# Interface Variants of a Nanobody Against Alpha-Tocopherol Transfer Protein

The target is the CRAL-TRIO domain of mouse alpha-tocopherol transfer protein.

Target sequence: RPRSILGLLKAGYHGVLRSRDSTGSRVLIYRIAYWDPKVFTAYDVFRVSLITSELIVQEVETQRNGVKAIFDLEGWQVSHAFQITPSVAKKIAAVLTDSFPLKVRGIHLINEPVIFHAVFSMIKPFLTEKIKDRIHLHGNNYKSSMLQHFPDILPREYGGKEFSME

Starting nanobody, numbered sequentially along the chain: EVQLVESGGGVVQPGGSLRLSCAASGFDFDDYSMSWVRQAPGKGPEWVSAINYSSLLIYYADSVKGRFTISRDNSKNTLYLQMNSLRPEDTALYYCAKDTPFSDNIEEHISSQGTLVTVSS

Here is the predicted structure of the unmutated complex.
């Protein structure tokens, strides 16, 4: 393919927070507004997460305490939603359940639009109850609830005190 | 080989209705989003409507919202477009398309002969 997934990283789609949360988990951020679905497929987006995870799996504390993910869904459009095929939905669920080399300790969704609930319904049948219990939907007024989960480590654009990811 | 065969076009007066069908074969229809594309004489093609594999996600172009209804029957590998309150500007050749409805390269998704809809007094 002539196009590299490094473009997603350069655009700012994905980042790793500098500090761990209070439980020692490494915290990852994914920003849908920086994913152009005309250029990158859902598989490209998925591959970025796997590559990052292969890098952080080398950290002993990450192996012990797992990861938490923050998905900023601002900018989610119908065109993103149409990229979620049954194959993509199954792969997302499989990674969250067992095939990821790190334990997924929490998944935090913020700014989710109404159309995203349809996407979640397409993925949900493939999830275990354990993983469903780790998924937190914060909505548009997310800053106070996110600060309770992630005190002192969030970038300023998300209500914290850390430097901006931009 | 992927085959999409449209039918149901014809001549209708303004305000009338037509129902288009698209018979699909050569791929696992249940795994793909489907869409309708139209091309009016002398104009470029445009996305009209799209529906995902489970029918939970539906898109309509602003020009057809409230008048057109997309649906699919996965047991029959068939896509439908119910067109009501038709207007002369709906006159076009209508195509169904497999897969991604929002690509900038609409022409690459057209692989069939289409079905002609003419709305005239």

All structures and binding effects described here are computed predictions that await experimental testing.

## 1. F102->L and S103->A

Binder F102 rests against target V78, S79 and F82, while binder S103 has no stable partner. Together, the mutations leave predicted binding essentially as it was, and the starting design remains the parent. L102 keeps V78 and S79 but loses F82, and binder L57 loses target A118. A103 makes no lasting contact. An aromatic ring at 102 appears dispensable.

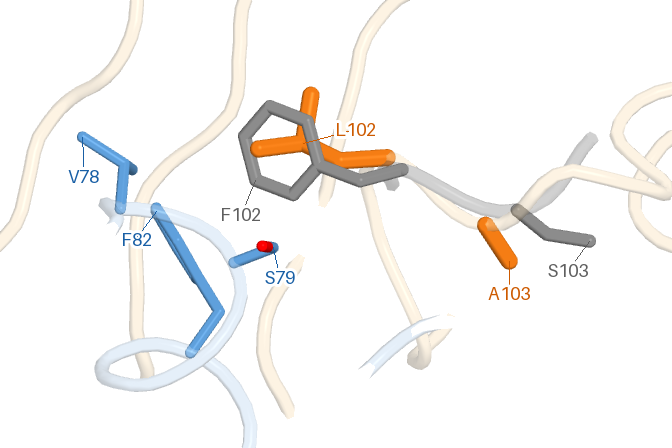
F102->L and S103->A beside target V78, S79 and F82, with old side chains gray, new ones orange and target residues blue. These views use one predicted model apiece and draw its polar contacts as dashes; only those that persist from model to model count as bonds in the text.

## 2. L57->I, T100->R and F102->L

Binder L57 covers a hydrophobic patch of target A81, F82, I115, A118 and M122. T100 has no stable contact, and F102 meets target V78, S79 and F82. Benchmarked against the parent, this variant ranks higher for predicted binding and replaces it.

I57 keeps the patch except A118, R100 grazes target T41, and L102 touches S79 and F82. Beta-branched isoleucine may sit more firmly against these helices, or arginine's reach may help, but the trial cannot separate the contributions.

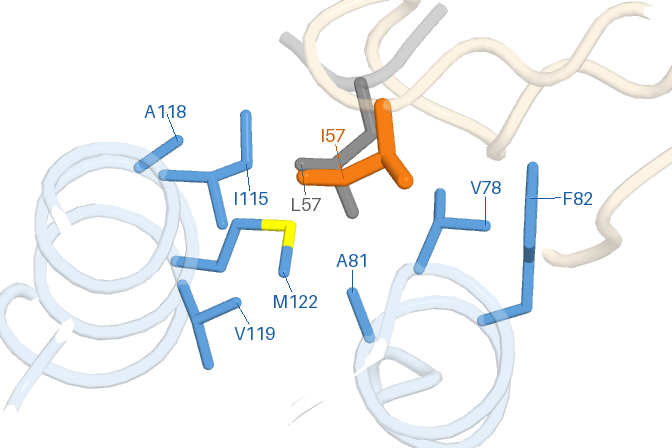
L57->I among target A81, F82, I115, A118 and M122.

## 3. Y59->F

Binder Y59 lies against target V78 and F82. With Y59->F, the nanobody is expected to rank alongside the parent, so tyrosine stays. F59 retains only F82, and binder S33 loses its own contact with that residue. The tyrosine hydroxyl seems to add little at this nonpolar site.

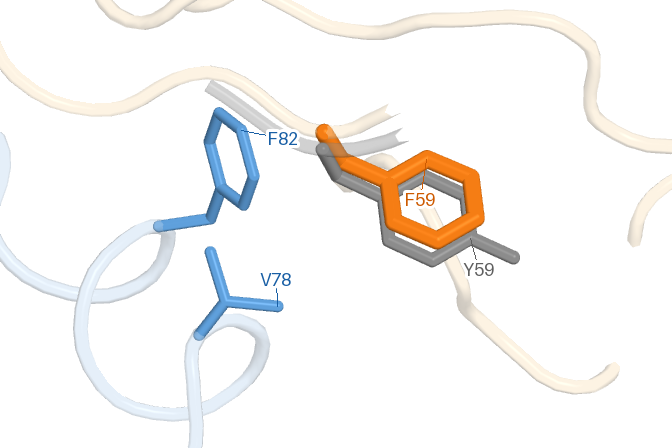
Y59->F beside target V78 and F82.

## 4. A50->W, I57->L and R100->N

Binder A50 contacts target F82, I57 covers the hydrophobic patch, and R100 brushes target T41. Our calculations indicate that these mutations strongly disfavor complex formation, and they are dropped. No reliable binding pose emerges. Tryptophan plausibly fills the space that alanine leaves for F82, although the other mutations may contribute.

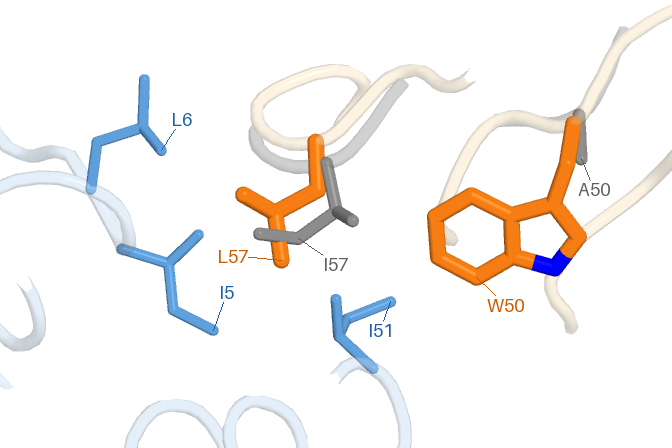
I57->L and A50->W near target I5, L6 and I51, with the parent overlaid on the variant's pose.

## 5. I51->M and Y53->E

Binder I51 makes only marginal contact with target F82, whereas Y53 lies across target T85, P86 and M122. Once both mutations are in the sequence, predicted affinity is much lower, and the parent stands. The binder's placement becomes uncertain. Glutamate would put a charge against a largely nonpolar surface, and methionine might disturb the nanobody's own packing.

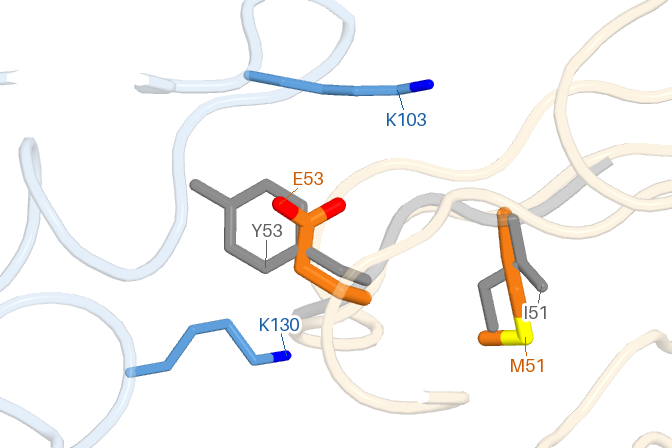
Y53->E and I51->M near target K103 and K130, with the parent superimposed on the variant.

## 6. S33->N and S103->A

Binder S33 touches target F82, and S103 just reaches target K38. The effect of the pair is to boost predicted binding, and the variant becomes the parent. N33 still lies against F82 and adds a hydrogen bond to its backbone, while A103 remains peripheral. Asparagine's longer reach to the backbone is a plausible explanation, though this trial does not isolate it.

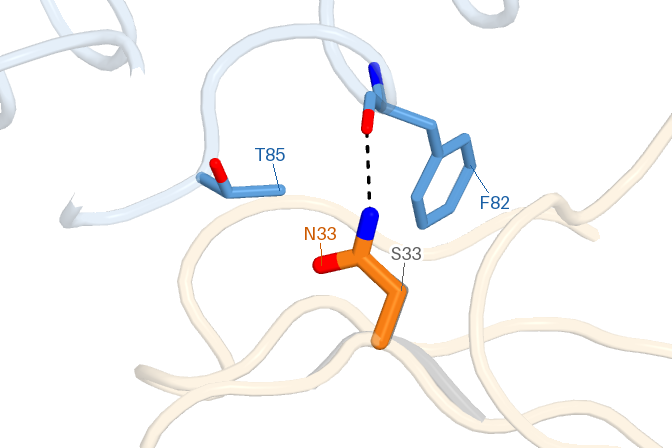
S33->N beside target F82 and T85.

## 7. A50->I and I51->L

Binder A50 sits against target F82, which I51 only skims. Compared with the parent, the variant ranks far lower for predicted binding and is set aside. Its pose is too uncertain to assign contacts. Isoleucine at 50 could crowd F82, or altered branching at 51 could shift the strand that carries both positions.

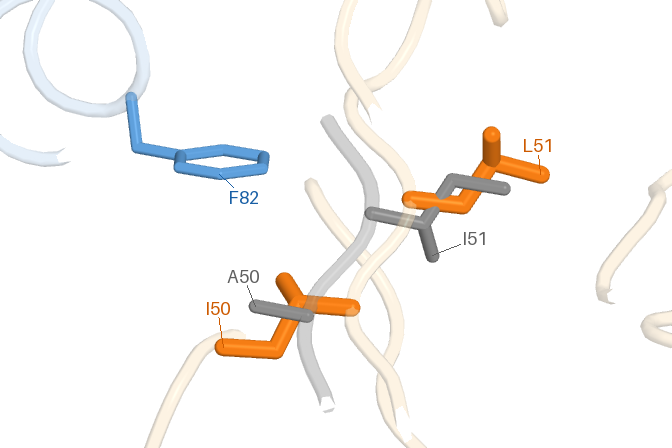
A50->I and I51->L beside target F82.

## 8. L56->I and R100->T

Binder L56 lightly touches target A118, S121 and M122. In the current parent, R100 hydrogen-bonds to the backbone of target P37 and rests on T41. With these mutations, the binder is predicted to rank level with the parent, which is kept.

I56 grazes A118 and S121, and T100 meets target Q83. Elsewhere, binder I57 gains contact with target I115, and binder D104 forms a salt bridge with target R1. These gains may offset the lost arginine contacts, or arginine may simply contribute little.

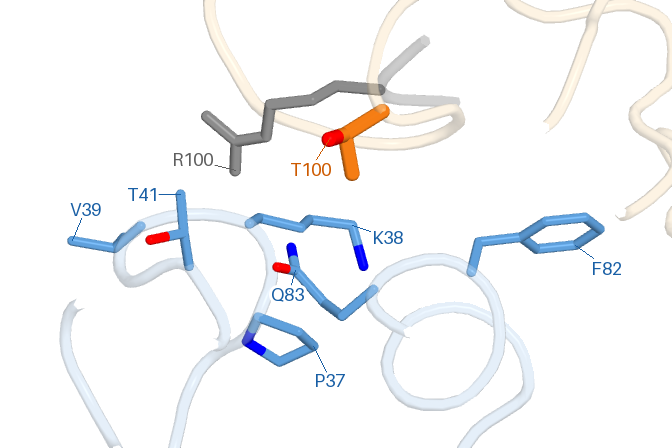
R100->T among target P37, K38, T41 and Q83.

## 9. Y53->I and D104->W

Binder Y53 covers target T85, P86 and M122, while D104 lies against target K38, their backbones joined by a hydrogen bond. The calculations indicate that the pair strongly disfavors association, so neither is retained. No dependable pose is found. Isoleucine may be a poor substitute for a broad ring, and tryptophan may be too bulky beside the K38 loop.

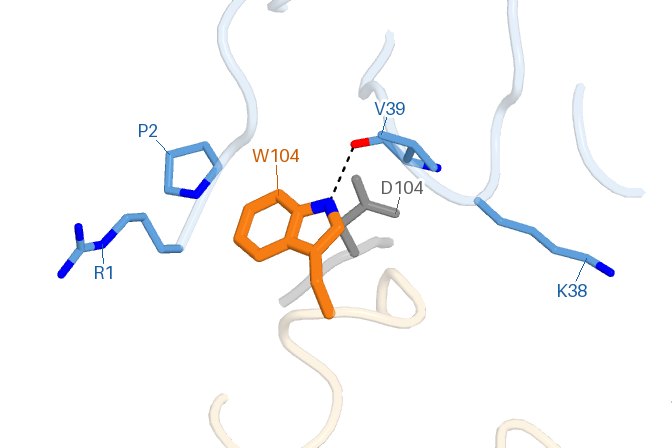
D104->W near target R1, P2, K38 and V39, with the parent overlaid on the variant's pose.

## 10. N52->I

Binder N52 presents a polar amide to target F82. Once N52->I is in place, predicted affinity is higher, and this variant becomes the parent. I52 contacts both F82 and target M122. Its neighbors also gain contacts: binder Y53 with target I84, L56 with M122, and I57 with A118. A nonpolar side chain probably suits the space between phenylalanine and methionine, letting the surrounding loop settle closer.

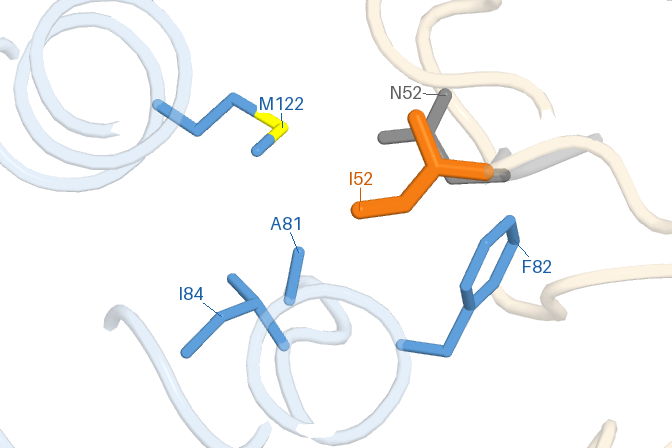
N52->I among target A81, F82, I84 and M122.

## 11. A103->S

Binder A103 has only a glancing contact with target K38. Restoring serine basically leaves modelled binding unchanged, so alanine stays. S103 is equally peripheral. Binder L56 loses target M122, while R100 leaves target T41 and approaches the like-charged target R1. The indifference to serine or alanine suggests that S33->N supplies the gain in trial 6.

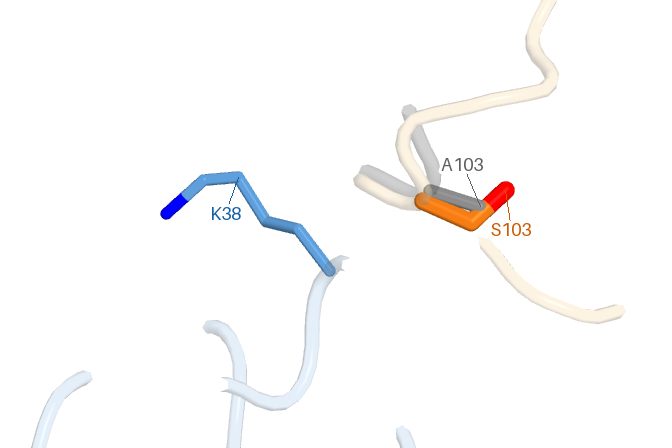
A103->S beside target K38.

## 12. I52->N and S54->N

Binder I52 bridges target F82 and M122, and S54 skims M122. Benchmarked against the parent, the variant ranks about equally for predicted binding and is not adopted. N52 keeps only F82, and N54 grazes M122. Binder L56 loses M122, Y53 loses target I84, and N33 loses a hydrogen bond to the I84 backbone.

These losses do not explain the tie. Given trial 10, either N54 compensates or the advantage of I52 is less secure than it appears.

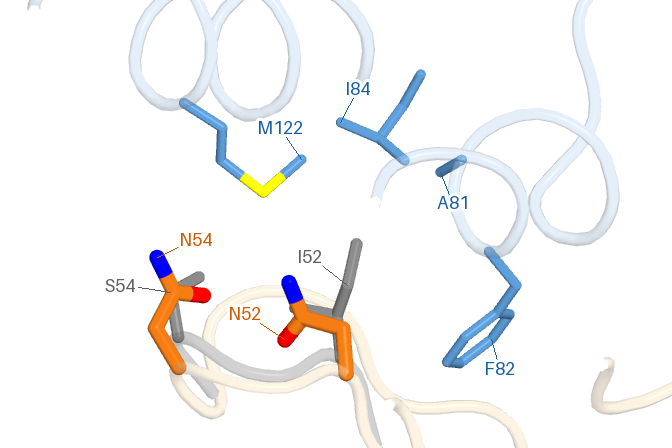
I52->N and S54->N among target A81, F82, I84 and M122.

## 13. A50->V, Y59->V and A103->W

Binder A50 and Y59 both contact target F82, Y59 also meets target V78, and A103 brushes target K38. With these mutations, the binder is expected to rank far below the parent, which remains in place. The complex cannot be modelled reliably. Added bulk at 50 and a missing ring at 59 could deform the recess around F82, though tryptophan may also interfere.

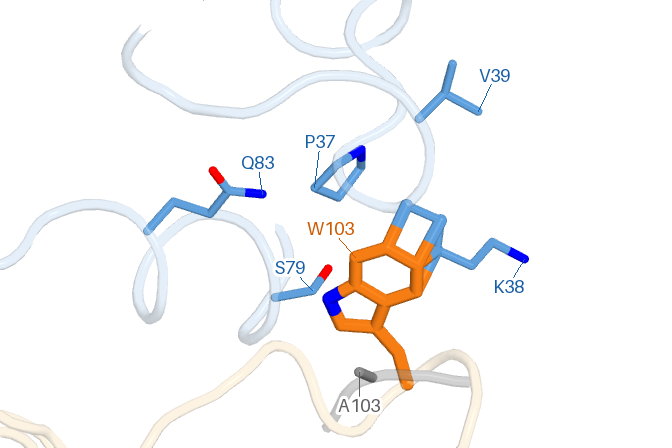
A103->W near target P37, K38, S79 and Q83, with the parent superimposed on the variant.

## 14. I51->F and Y53->R

Binder I51 lies at the fringe of target F82, and Y53 spans target I84, T85, P86 and M122. Our calculations indicate that the pair makes complex formation much less favorable, and it is discarded. No trustworthy pose results. As in trial 5, a charge at 53 accompanies a replacement at 51, and either could be responsible.

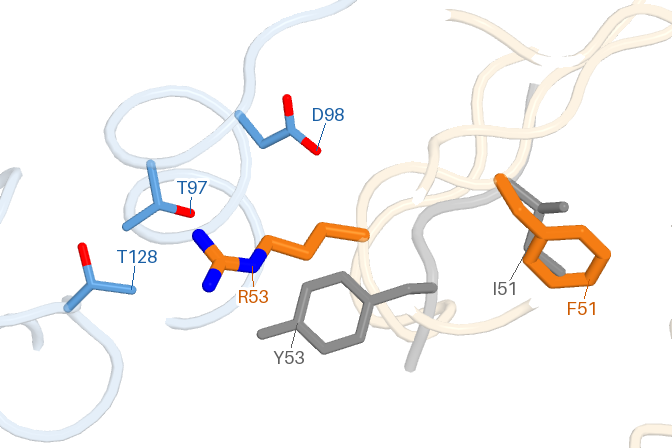
Y53->R and I51->F near target T97, D98 and T128, with the parent overlaid on the variant's pose.

## 15. I51->Y

Binder I51, which scarcely reaches target F82, now changes alone. Once tyrosine is in the sequence, predicted affinity is far lower, so isoleucine stays. The pose is unreliable, and so slight an original contact cannot explain the drop. I51 probably supports the nanobody's own structure, where a large ring could displace the interface residues at 50, 52 and 53.

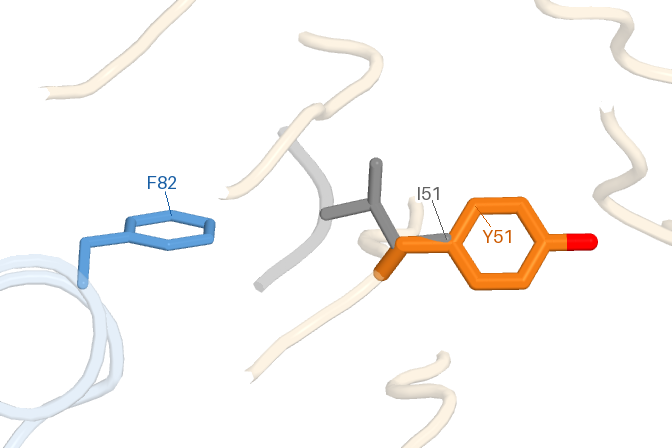
I51->Y beside target F82.

## 16. L102->Q, A103->R and D104->Q

Binder L102 contacts target S79, A103 grazes target K38, and D104 holds K38 through packing and a backbone hydrogen bond. The net effect is to reduce predicted binding sharply, and the parent is retained. The new contacts cannot be trusted. Removing an acid and adding arginine may cause repulsion near target R1 and K38, and losing leucine's nonpolar surface could also matter.

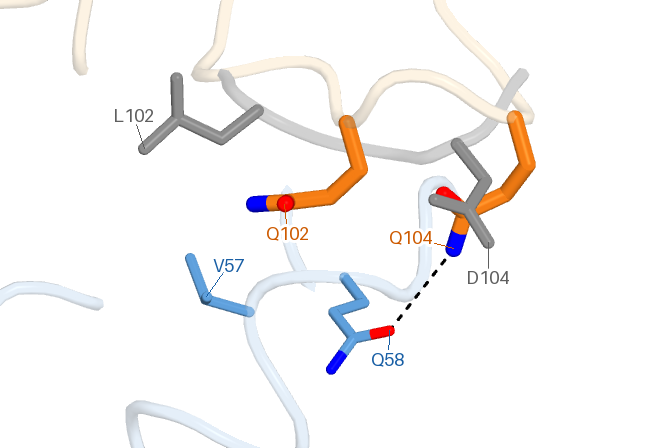
L102->Q and D104->Q near target V57 and Q58, with the parent superimposed on the variant.

## 17. D30->V, D31->Q and I51->M

These binder residues touch the target only lightly: D30 at P86, D31 at T85 and P86, and I51 at F82. Set against the parent, the variant ranks far lower for predicted binding and is rejected. It has no well-defined pose. Disturbed packing at 51 would fit the earlier trials, but removing both negative charges may contribute.

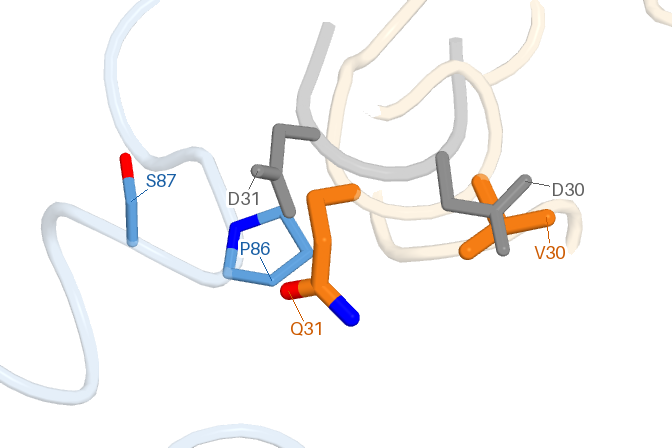
D31->Q and D30->V beside target P86 and S87.

## 18. Y53->F and D104->Q

Binder Y53 covers target I84, T85, P86 and M122, and D104 pairs with the backbone of target K38. With both mutations, the binder is predicted to rank slightly above the parent and succeeds it.

F53 preserves the same contacts, suggesting that the ring matters more than the hydroxyl. Q104 keeps its packing and backbone bond with K38, and adds packing and a hydrogen bond to target R1. Either mutation could supply the small gain, and D104->Q alone is unlikely to explain trial 16.

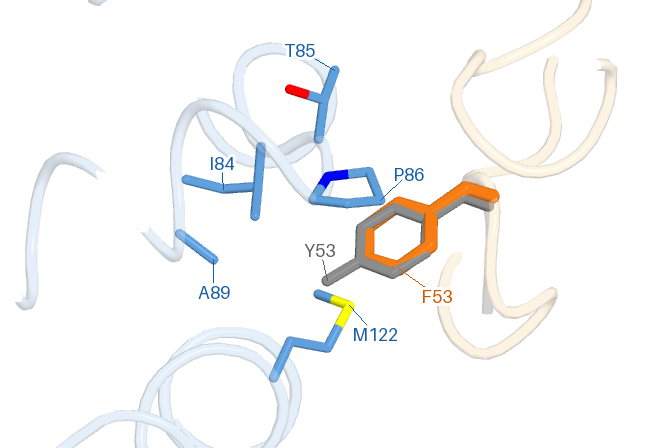
Y53->F among target I84, T85, P86 and M122.

## What the predictions favor

The best design is that of trial 18, which carries S33->N, N52->I, Y53->F, L57->I, T100->R, F102->L, S103->A and D104->Q. It ranks far above the start for predicted binding, although its interface is modelled with only moderate confidence.

Final sequence: EVQLVESGGGVVQPGGSLRLSCAASGFDFDDYNMSWVRQAPGKGPEWVSAIIFSSLIIYYADSVKGRFTISRDNSKNTLYLQMNSLRPEDTALYYCAKDRPLAQNIEEHISSQGTLVTVSS

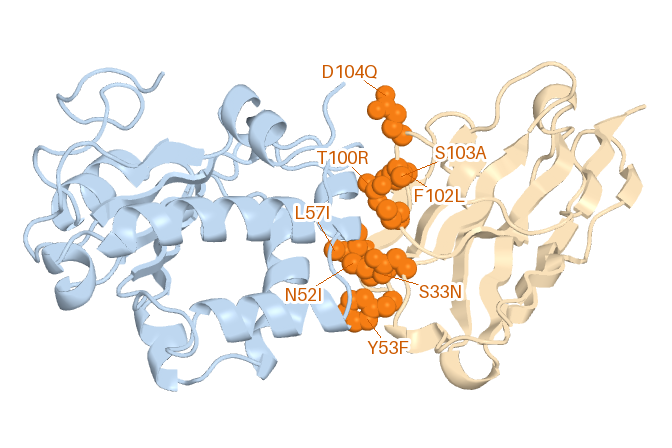
The final complex, with the target pale blue, the binder pale orange and side chains that differ from the start as orange spheres.

The predictions favor a largely nonpolar surface fitted around target F82 and extending to M122. On the binder, this means a small alanine at 50, aliphatic side chains at 52 and 57, and tyrosine or phenylalanine at 53 and 59, with the unvaried P101 also lining the site. Asparagine at 33 adds hydrogen bonds to the backbone of target F82 and I84.

The polar rim appears more permissive. Binder R100 and Q104 bond to the backbone around target K38, but threonine and aspartate, respectively, also serve at these positions. Position 102 accepts leucine or phenylalanine, and 103 alanine or serine.

The clearest change to avoid is replacing binder I51: every such variant has far weaker predicted binding, although only tyrosine is tested alone. On the less direct evidence of combined mutations, the predictions also disfavor enlarging A50, exchanging the ring at 53 or 59 for a nonaromatic side chain, and placing arginine at 103 or tryptophan at 103 or 104.